The starting design is a 63-residue minibinder of three helices, set against an SCP2 domain-containing protein from Chytridiomycetes.

Target sequence: MSVDVAGFQSSAVFSEIKAGIDAADQAKKDAIAKKAKAVFQFDVKNSSGTVQTWTLNLKNDVGVAPAAPASKPDIVISISDKDFVDLAAGKLNGQKAFMGGKLKIKGNMMLATKLDAILKDLKPKSKL

Starting binder sequence: SKMEKFQKKIEKIAKSGKPGSILVFLIALIAESIILILKEQGNEEETEKLLEKFIENLDEFLS

Structure prediction before any mutation:
Amino acid sequence: MSVDVAGFQSSAVFSEIKAGIDAADQAKKDAIAKKAKAVFQFDVKNSSGTVQTWTLNLKNDVGVAPAAPASKPDIVISISDKDFVDLAAGKLNGQKAFMGGKLKIKGNMMLATKLDAILKDLKPKSKL
Amino acid sequence: SKMEKFQKKIEKIAKSGKPGSILVFLIALIAESIILILKEQGNEEETEKLLEKFIENLDEFLS
Repeated sequence: MSVDVAGFQSSAVFSEIKAGIDAADQAKKDAIAKKAKAVFQFDVKNSSGTVQTWTLNLKNDVGVAPAAPASKPDIVISISDKDFVDLAAGKLNGQKAFMGGKLKIKGNMMLATKLDAILKDLKPKSKL
Repeated sequence: SKMEKFQKKIEKIAKSGKPGSILVFLIALIAESIILILKEQGNEEETEKLLEKFIENLDEFLS
């Protein structure tokens, strides 16, 4: 299923994440979900003022959807389409974006203690 | 500073082209934003410890 939404350059970012998830086997997805147990909502506003939501589910149904989560998200990120793409390309400094109000984040800040474990599990250490 | 070091590693992840790098980038970006919120609340020691761990994990991904 495509996660592309017309009028949003951010579609490319979420499509790449979805492609990586779809390429992973179920055992790897299950391992990520067991550690993360988190749902991330991204509210992206384009130049026309339209807001599109993408959901990254790392809780029990590992995946990306161009829709609001079925359950309450742990973190909600709000950003413009242009700024999100610039961040993902390394053209916009994340700290400056946050301090300047371009990147807004709400939710369970206690997730910070889990993010360390999530990052550790995302390493491609599982070589063959 | 450690915040500047962390931010530079996030940018390096974004530009790396490694498999799975975009997901790591998003998680690290969220981590950075949470660190900044916690620092605004006066949690300097806790945020320094978390930041050190985040930096180590990104270094391992980039290695």

The binder's second helix lies along a largely hydrophobic surface that includes target Phe40, Ile77, Leu87 and Phe98. Its first helix reaches the target's Gly90 to Gln95 stretch, and its third runs beside target Ala112 to Pro124. All structures and outcomes here are computed predictions, and none has been verified by measurement. Each candidate is built on and compared with the template, the best design so far.

With Lys53Phe and Phe61Gly together, predicted binding worsens sharply. On the third helix, Phe53 keeps lysine's contact with target Asp116 and adds Lys120, but cannot offer the acid a positive charge. Gly61 gives up the contact with target Pro124, and binder Asn57 loses its hydrogen bonds to Asp116. Glycine also tends to destabilize helices, so either change could be responsible.

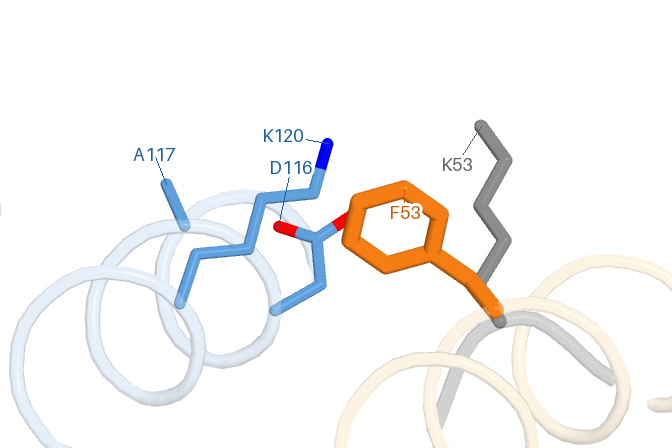
Lys53Phe near target Asp116 and Lys120, with the old side chain gray, the new one orange and target residues blue. Only one of the repeated predictions is pictured each time, with dashes for its possible hydrogen bonds; the text goes by what most predictions agree on, which may be fewer bonds.

When Glu60Asp is introduced into the template, modelled binding holds steady. The shorter acid on the third helix loses its packing against target Lys123 but keeps the salt bridge, suggesting that the extra length matters little.

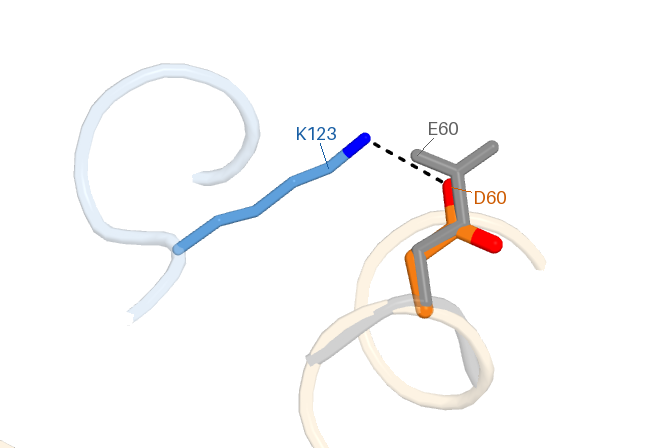
Glu60Asp beside target Lys123.

The Lys15Phe variant's predicted grip is looser than before. This first-helix lysine rests against target Gly90, and the ring touches both Gly90 and Ala89. The added contact brings no benefit, perhaps because this edge of the site offers an aromatic group little burial.

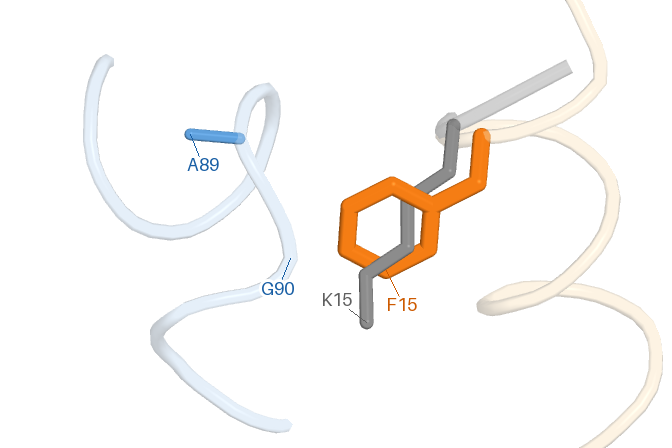
Lys15Phe beside target Ala89 and Gly90.

Carrying Ser33Trp, the binder forms a predicted interaction that about matches the template's. In the middle of the second helix, serine touches target Phe98 and Ile105. Tryptophan also reaches Ile77, Leu87 and Leu103 and hydrogen bonds to the Gly94 backbone. However, binder Leu29 loses target Leu103 and binder Lys15 loses Gly90, so the gains may be offset. The template keeps serine.

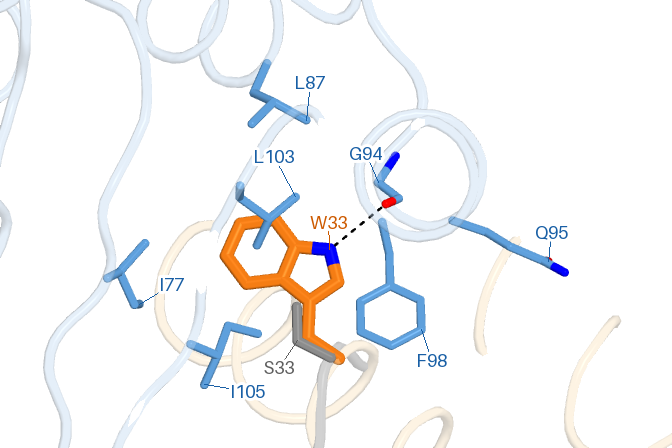
Ser33Trp among target Ile77, Leu87, Gly94, Phe98, Leu103 and Ile105.

Lys15Asn is a predicted setback. Where lysine lies against target Gly90, the shorter asparagine only grazes Ala89 and Gly90. Since phenylalanine also fares worse, lysine's charge or flexible reach may matter, though the contacts do not establish which.

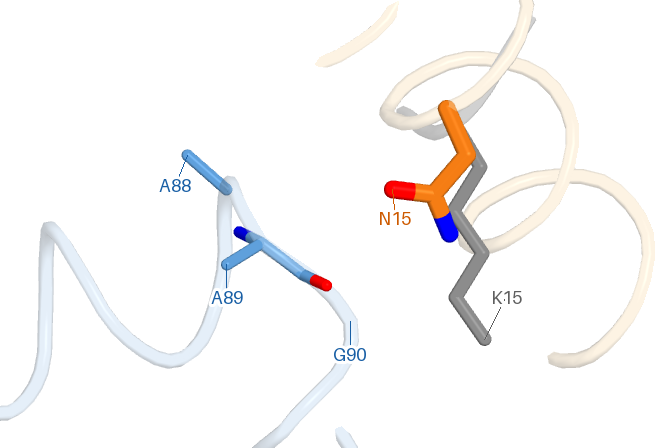
Lys15Asn near target Ala89 and Gly90.

The bottom line on Leu36Val is poorer predicted binding. Leucine on the second helix spans target Gln95 and Phe98, whereas valine reaches only Phe98. Binder Leu58 also slips off target Leu119. Valine's shorter reach and weaker helix preference are both plausible causes.

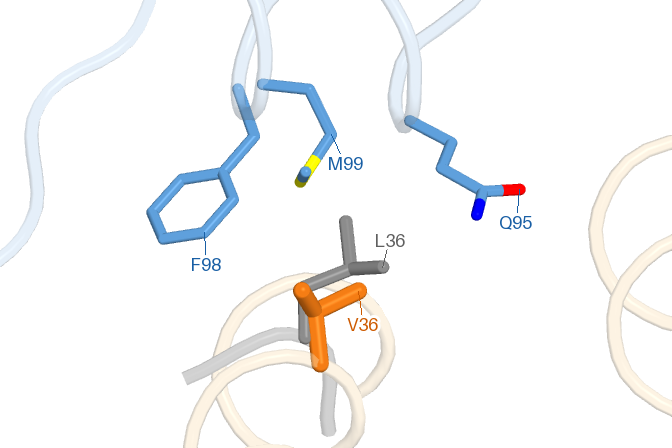
Leu36Val near target Gln95 and Phe98.

Computed binding with Gln7Glu and Glu60Asp holds. On the first helix, Glu7 preserves glutamine's hydrogen bonds to the backbone of target Gly94 and Gln95, so an acid appears able to stand in for the amide. Asp60 still touches target Lys123, this time without a salt bridge. Neither change is kept.

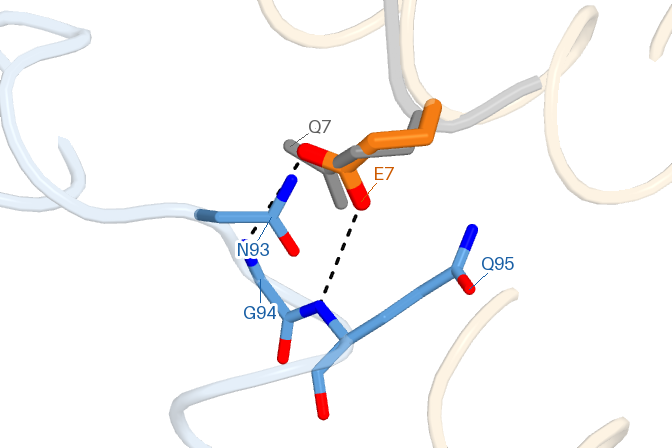
Gln7Glu beside target Asn93, Gly94 and Gln95.

When Ile30Lys enters the template, predicted binding declines steeply. Isoleucine sits at the center of the second helix against target Phe40 and Ile77. The lysine variant cannot be placed reliably, so its contacts are unknown. The likely problem is the cost of burying a charge among nonpolar side chains.

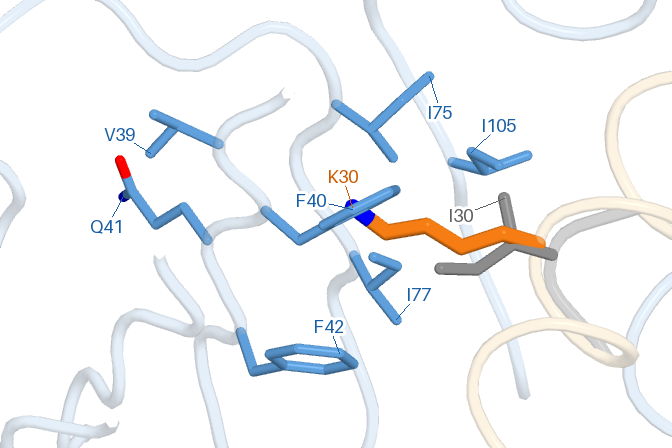
Ile30Lys, laid onto the earlier design's pose, near target Phe40, Phe42 and Ile77.

The Leu29Asp variant's modelled grip is far looser than before. Leucine on the second helix nestles against target Leu87 and Leu103. Aspartate keeps Leu87 but trades Leu103 for Gly94, while binder Ile34 and Ile37 both lose target Met109. A short, charged group probably suits this greasy patch poorly and unsettles the packing further along.

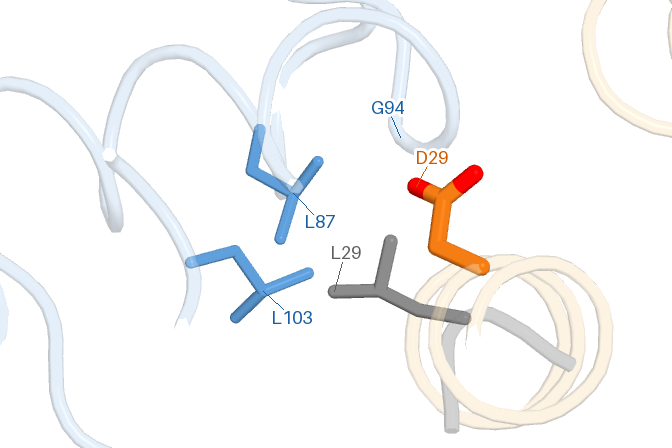
Leu29Asp near target Leu87, Gly94 and Leu103.

Carrying Glu11Arg and Phe25Tyr, the binder is expected to bind about as well as the template. Position 11, on the first helix, only brushes the target loop around Asn93 with either residue. On the second helix, phenylalanine lies against target Leu87 and Ala88, while tyrosine keeps Ala88 and hydrogen bonds to the Leu87 backbone. Binder Leu26 loses target Phe42, and the pair yields no net gain.

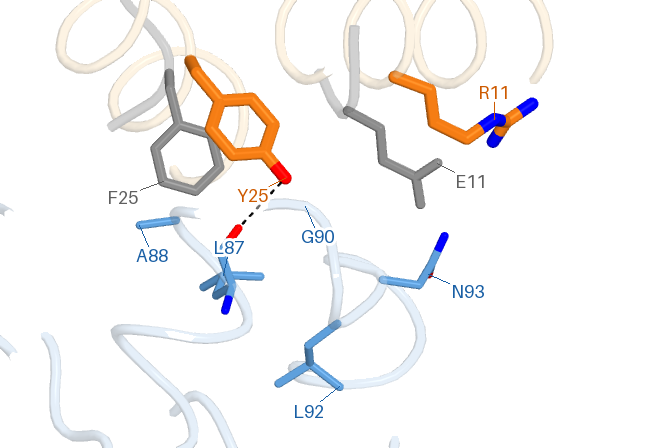
Phe25Tyr and Glu11Arg near target Leu87, Ala88 and Asn93.

Gln7Asn with Asn57Asp amounts to a predicted improvement. Asn7 retains the hydrogen bonds to the target's Gly94 and Gln95 backbone and turns a simple contact with Asn93 into another. Asp57, on the third helix, gives up asparagine's hydrogen bonds to target Asp116 and sits near that like charge, but forms a salt bridge with Lys120. Either new interaction could account for the gain. Both changes pass into the new template.

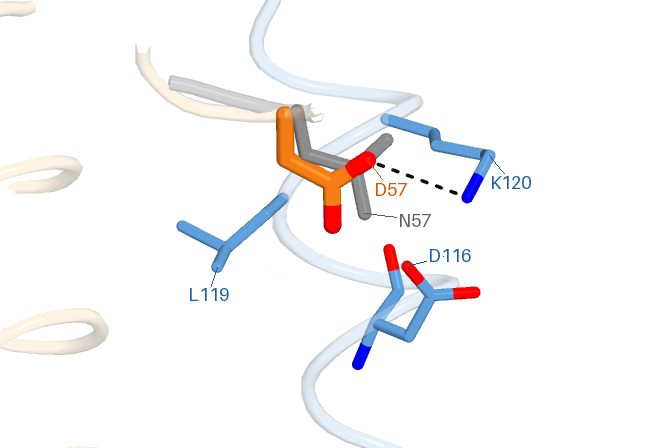
Asn57Asp among target Asp116, Leu119 and Lys120.

Phe25Trp leaves predicted binding essentially unaffected. The larger ring keeps target Leu87 and Ala88, adds Phe84 and hydrogen bonds to the Leu87 backbone. As with tyrosine, the added bond comes with no advantage, suggesting that phenylalanine already supplies what this spot needs.

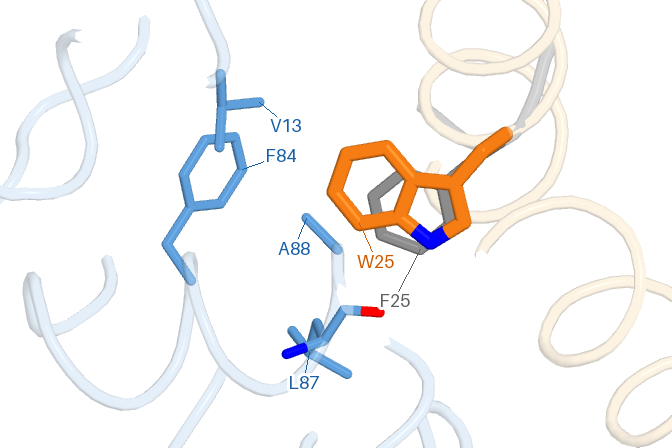
Phe25Trp beside target Phe84, Leu87 and Ala88.

Modelled binding with Glu32Arg and Leu38Met worsens greatly. Both lie on the second helix. Arg32 still touches target Gln95 but lacks glutamate's hydrogen bond to its backbone, and binder Asn7 loses its bonds to target Asn93, Gly94 and Gln95. Leu38 only skims target Met109, and Met38 makes no lasting contact. Disruption of the polar network is the more visible explanation, though the changes are not tested separately.

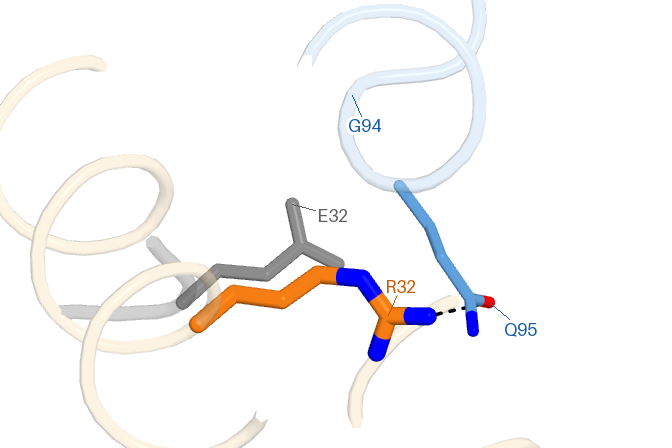
Glu32Arg beside target Gly94 and Gln95.

When Ile30Leu is introduced, computed binding declines. Leucine touches the same target residues as isoleucine, Phe40 and Ile77, so the contacts do not explain the loss. Taken with the lysine result, it suggests that this position is sensitive to shape as well as polarity.

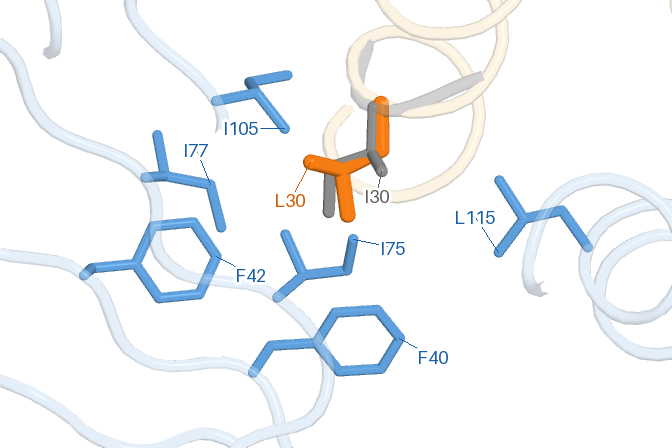
Ile30Leu among target Phe40, Phe42 and Ile77.

The Ile22Lys variant's predicted grip is tighter than before. Near the start of the second helix, lysine keeps isoleucine's contacts with target Glu16 and Ile17 and adds a hydrogen bond to the Ala88 backbone. Binder Leu23 gains target Ile17, and binder Ile30 gains Phe42. Lysine probably suits this rim because its carbon chain can pack while its amine reaches a polar partner. The change joins the template.

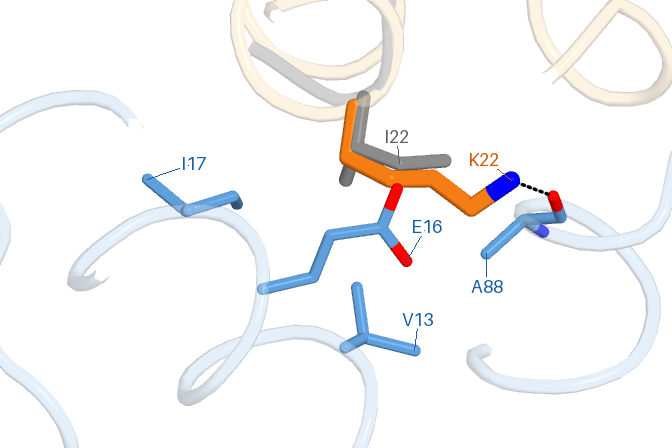
Ile22Lys near target Glu16, Ile17 and Ala88.

Carrying Phe25Trp, this updated template forms a modelled interaction about as strong as without it. Tryptophan again adds target Phe84 and a hydrogen bond to the Leu87 backbone, while binder Lys22 loses target Ile17 and binder Ala14 loses Ala88. The bigger ring may simply redistribute contacts, and phenylalanine stays.

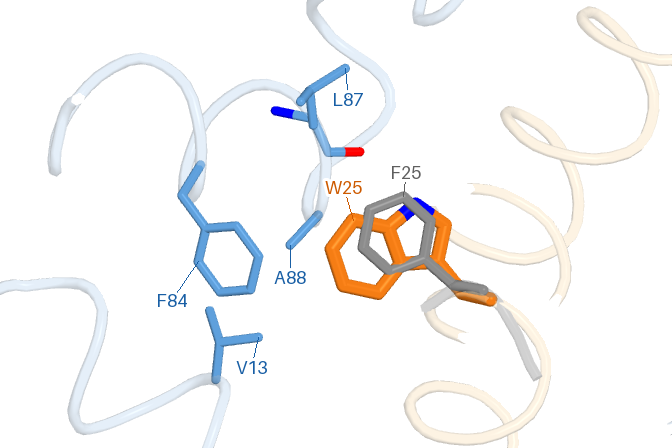
Phe25Trp near target Val13, Phe84, Leu87 and Ala88.

Glu32Tyr with Ile34Phe is a large predicted setback. Tyr32 stays against target Gly94 and Gln95, but hydrogen bonds to the Gln95 side chain in place of its backbone. On the same helix, Phe34 keeps isoleucine's contacts with target Met109 and Ala112 and extends to Ile75, Ile105 and Leu115. Crowding by this ring or loss of glutamate's backbone bond could outweigh the wider contact, and the pair cannot distinguish them.

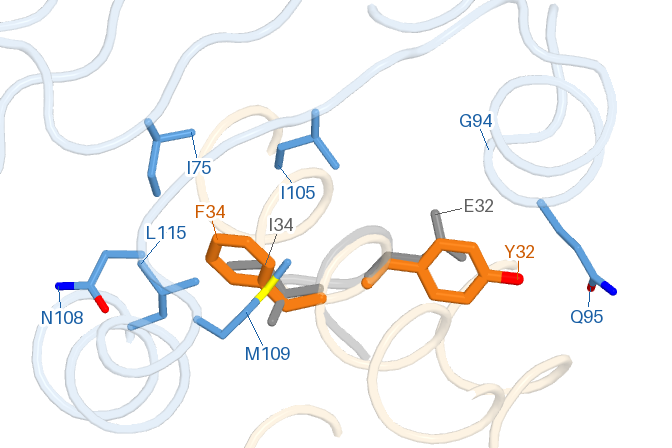
Ile34Phe and Glu32Tyr near target Ile75, Gln95, Ile105, Met109 and Leu115.

For Asn7Leu with Lys15Gln, the bottom line is poorer predicted binding. Leu7 rests against target Gln95, but its side chain cannot make asparagine's hydrogen bonds to Asn93 and the Gly94 backbone. Gln15 keeps lysine's contact with target Gly90 and adds a backbone hydrogen bond there. The lost bonds at position 7 are a plausible cause, but the other replacements of Lys15 also fare worse, so both may contribute.

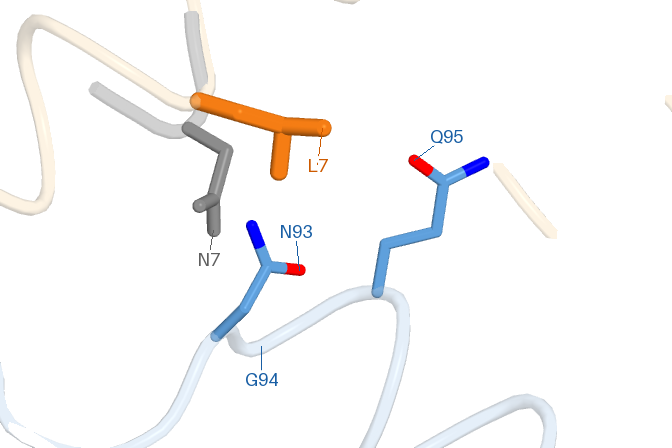
Asn7Leu beside target Asn93, Gly94 and Gln95.

The best design overall carries Gln7Asn, Ile22Lys and Asn57Asp. It has a confidently modelled interface and is predicted to bind far better than the starting design.

Final binder sequence: SKMEKFNKKIEKIAKSGKPGSKLVFLIALIAESIILILKEQGNEEETEKLLEKFIEDLDEFLS

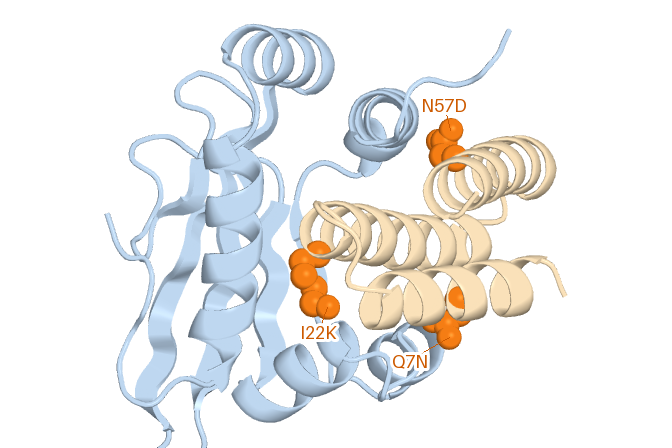
The final complex, with the target pale blue, the binder pale orange and the side chains that differ from the start as orange spheres.

Against this target, the predictions favor a closely fitted hydrophobic second helix bordered by polar contacts. The core prefers isoleucine at binder position 30 against target Phe40, Phe42 and Ile77, leucine at 29 against Leu87 and Leu103, and leucine at 36 against Gln95 and Phe98. Position 25 accepts any of the aromatic rings tried, and 33 accepts serine or tryptophan. Binder Leu23, Leu26, Ile27, Ile37 and Phe54 add nonpolar contact but remain untested.

Around that core, the predictions favor lysine at binder positions 15 and 22, and a hydrogen-bonding side chain at 7 for the target's Asn93 to Gln95 stretch. Asn7 is supported only together with Asp57, which pairs with target Lys120. Either acid serves at 60, opposite target Lys123. Binder Glu32, Ile34, Lys53 and Phe61 are best kept, though the evidence comes only from paired changes. The models disfavor charges at 29 and 30, a shorter side chain at 36, and changes that break the hydrogen bonds to the target's Gly94 and Gln95 backbone. Extra bulk alone brings no predicted gain, even where it touches more of the target.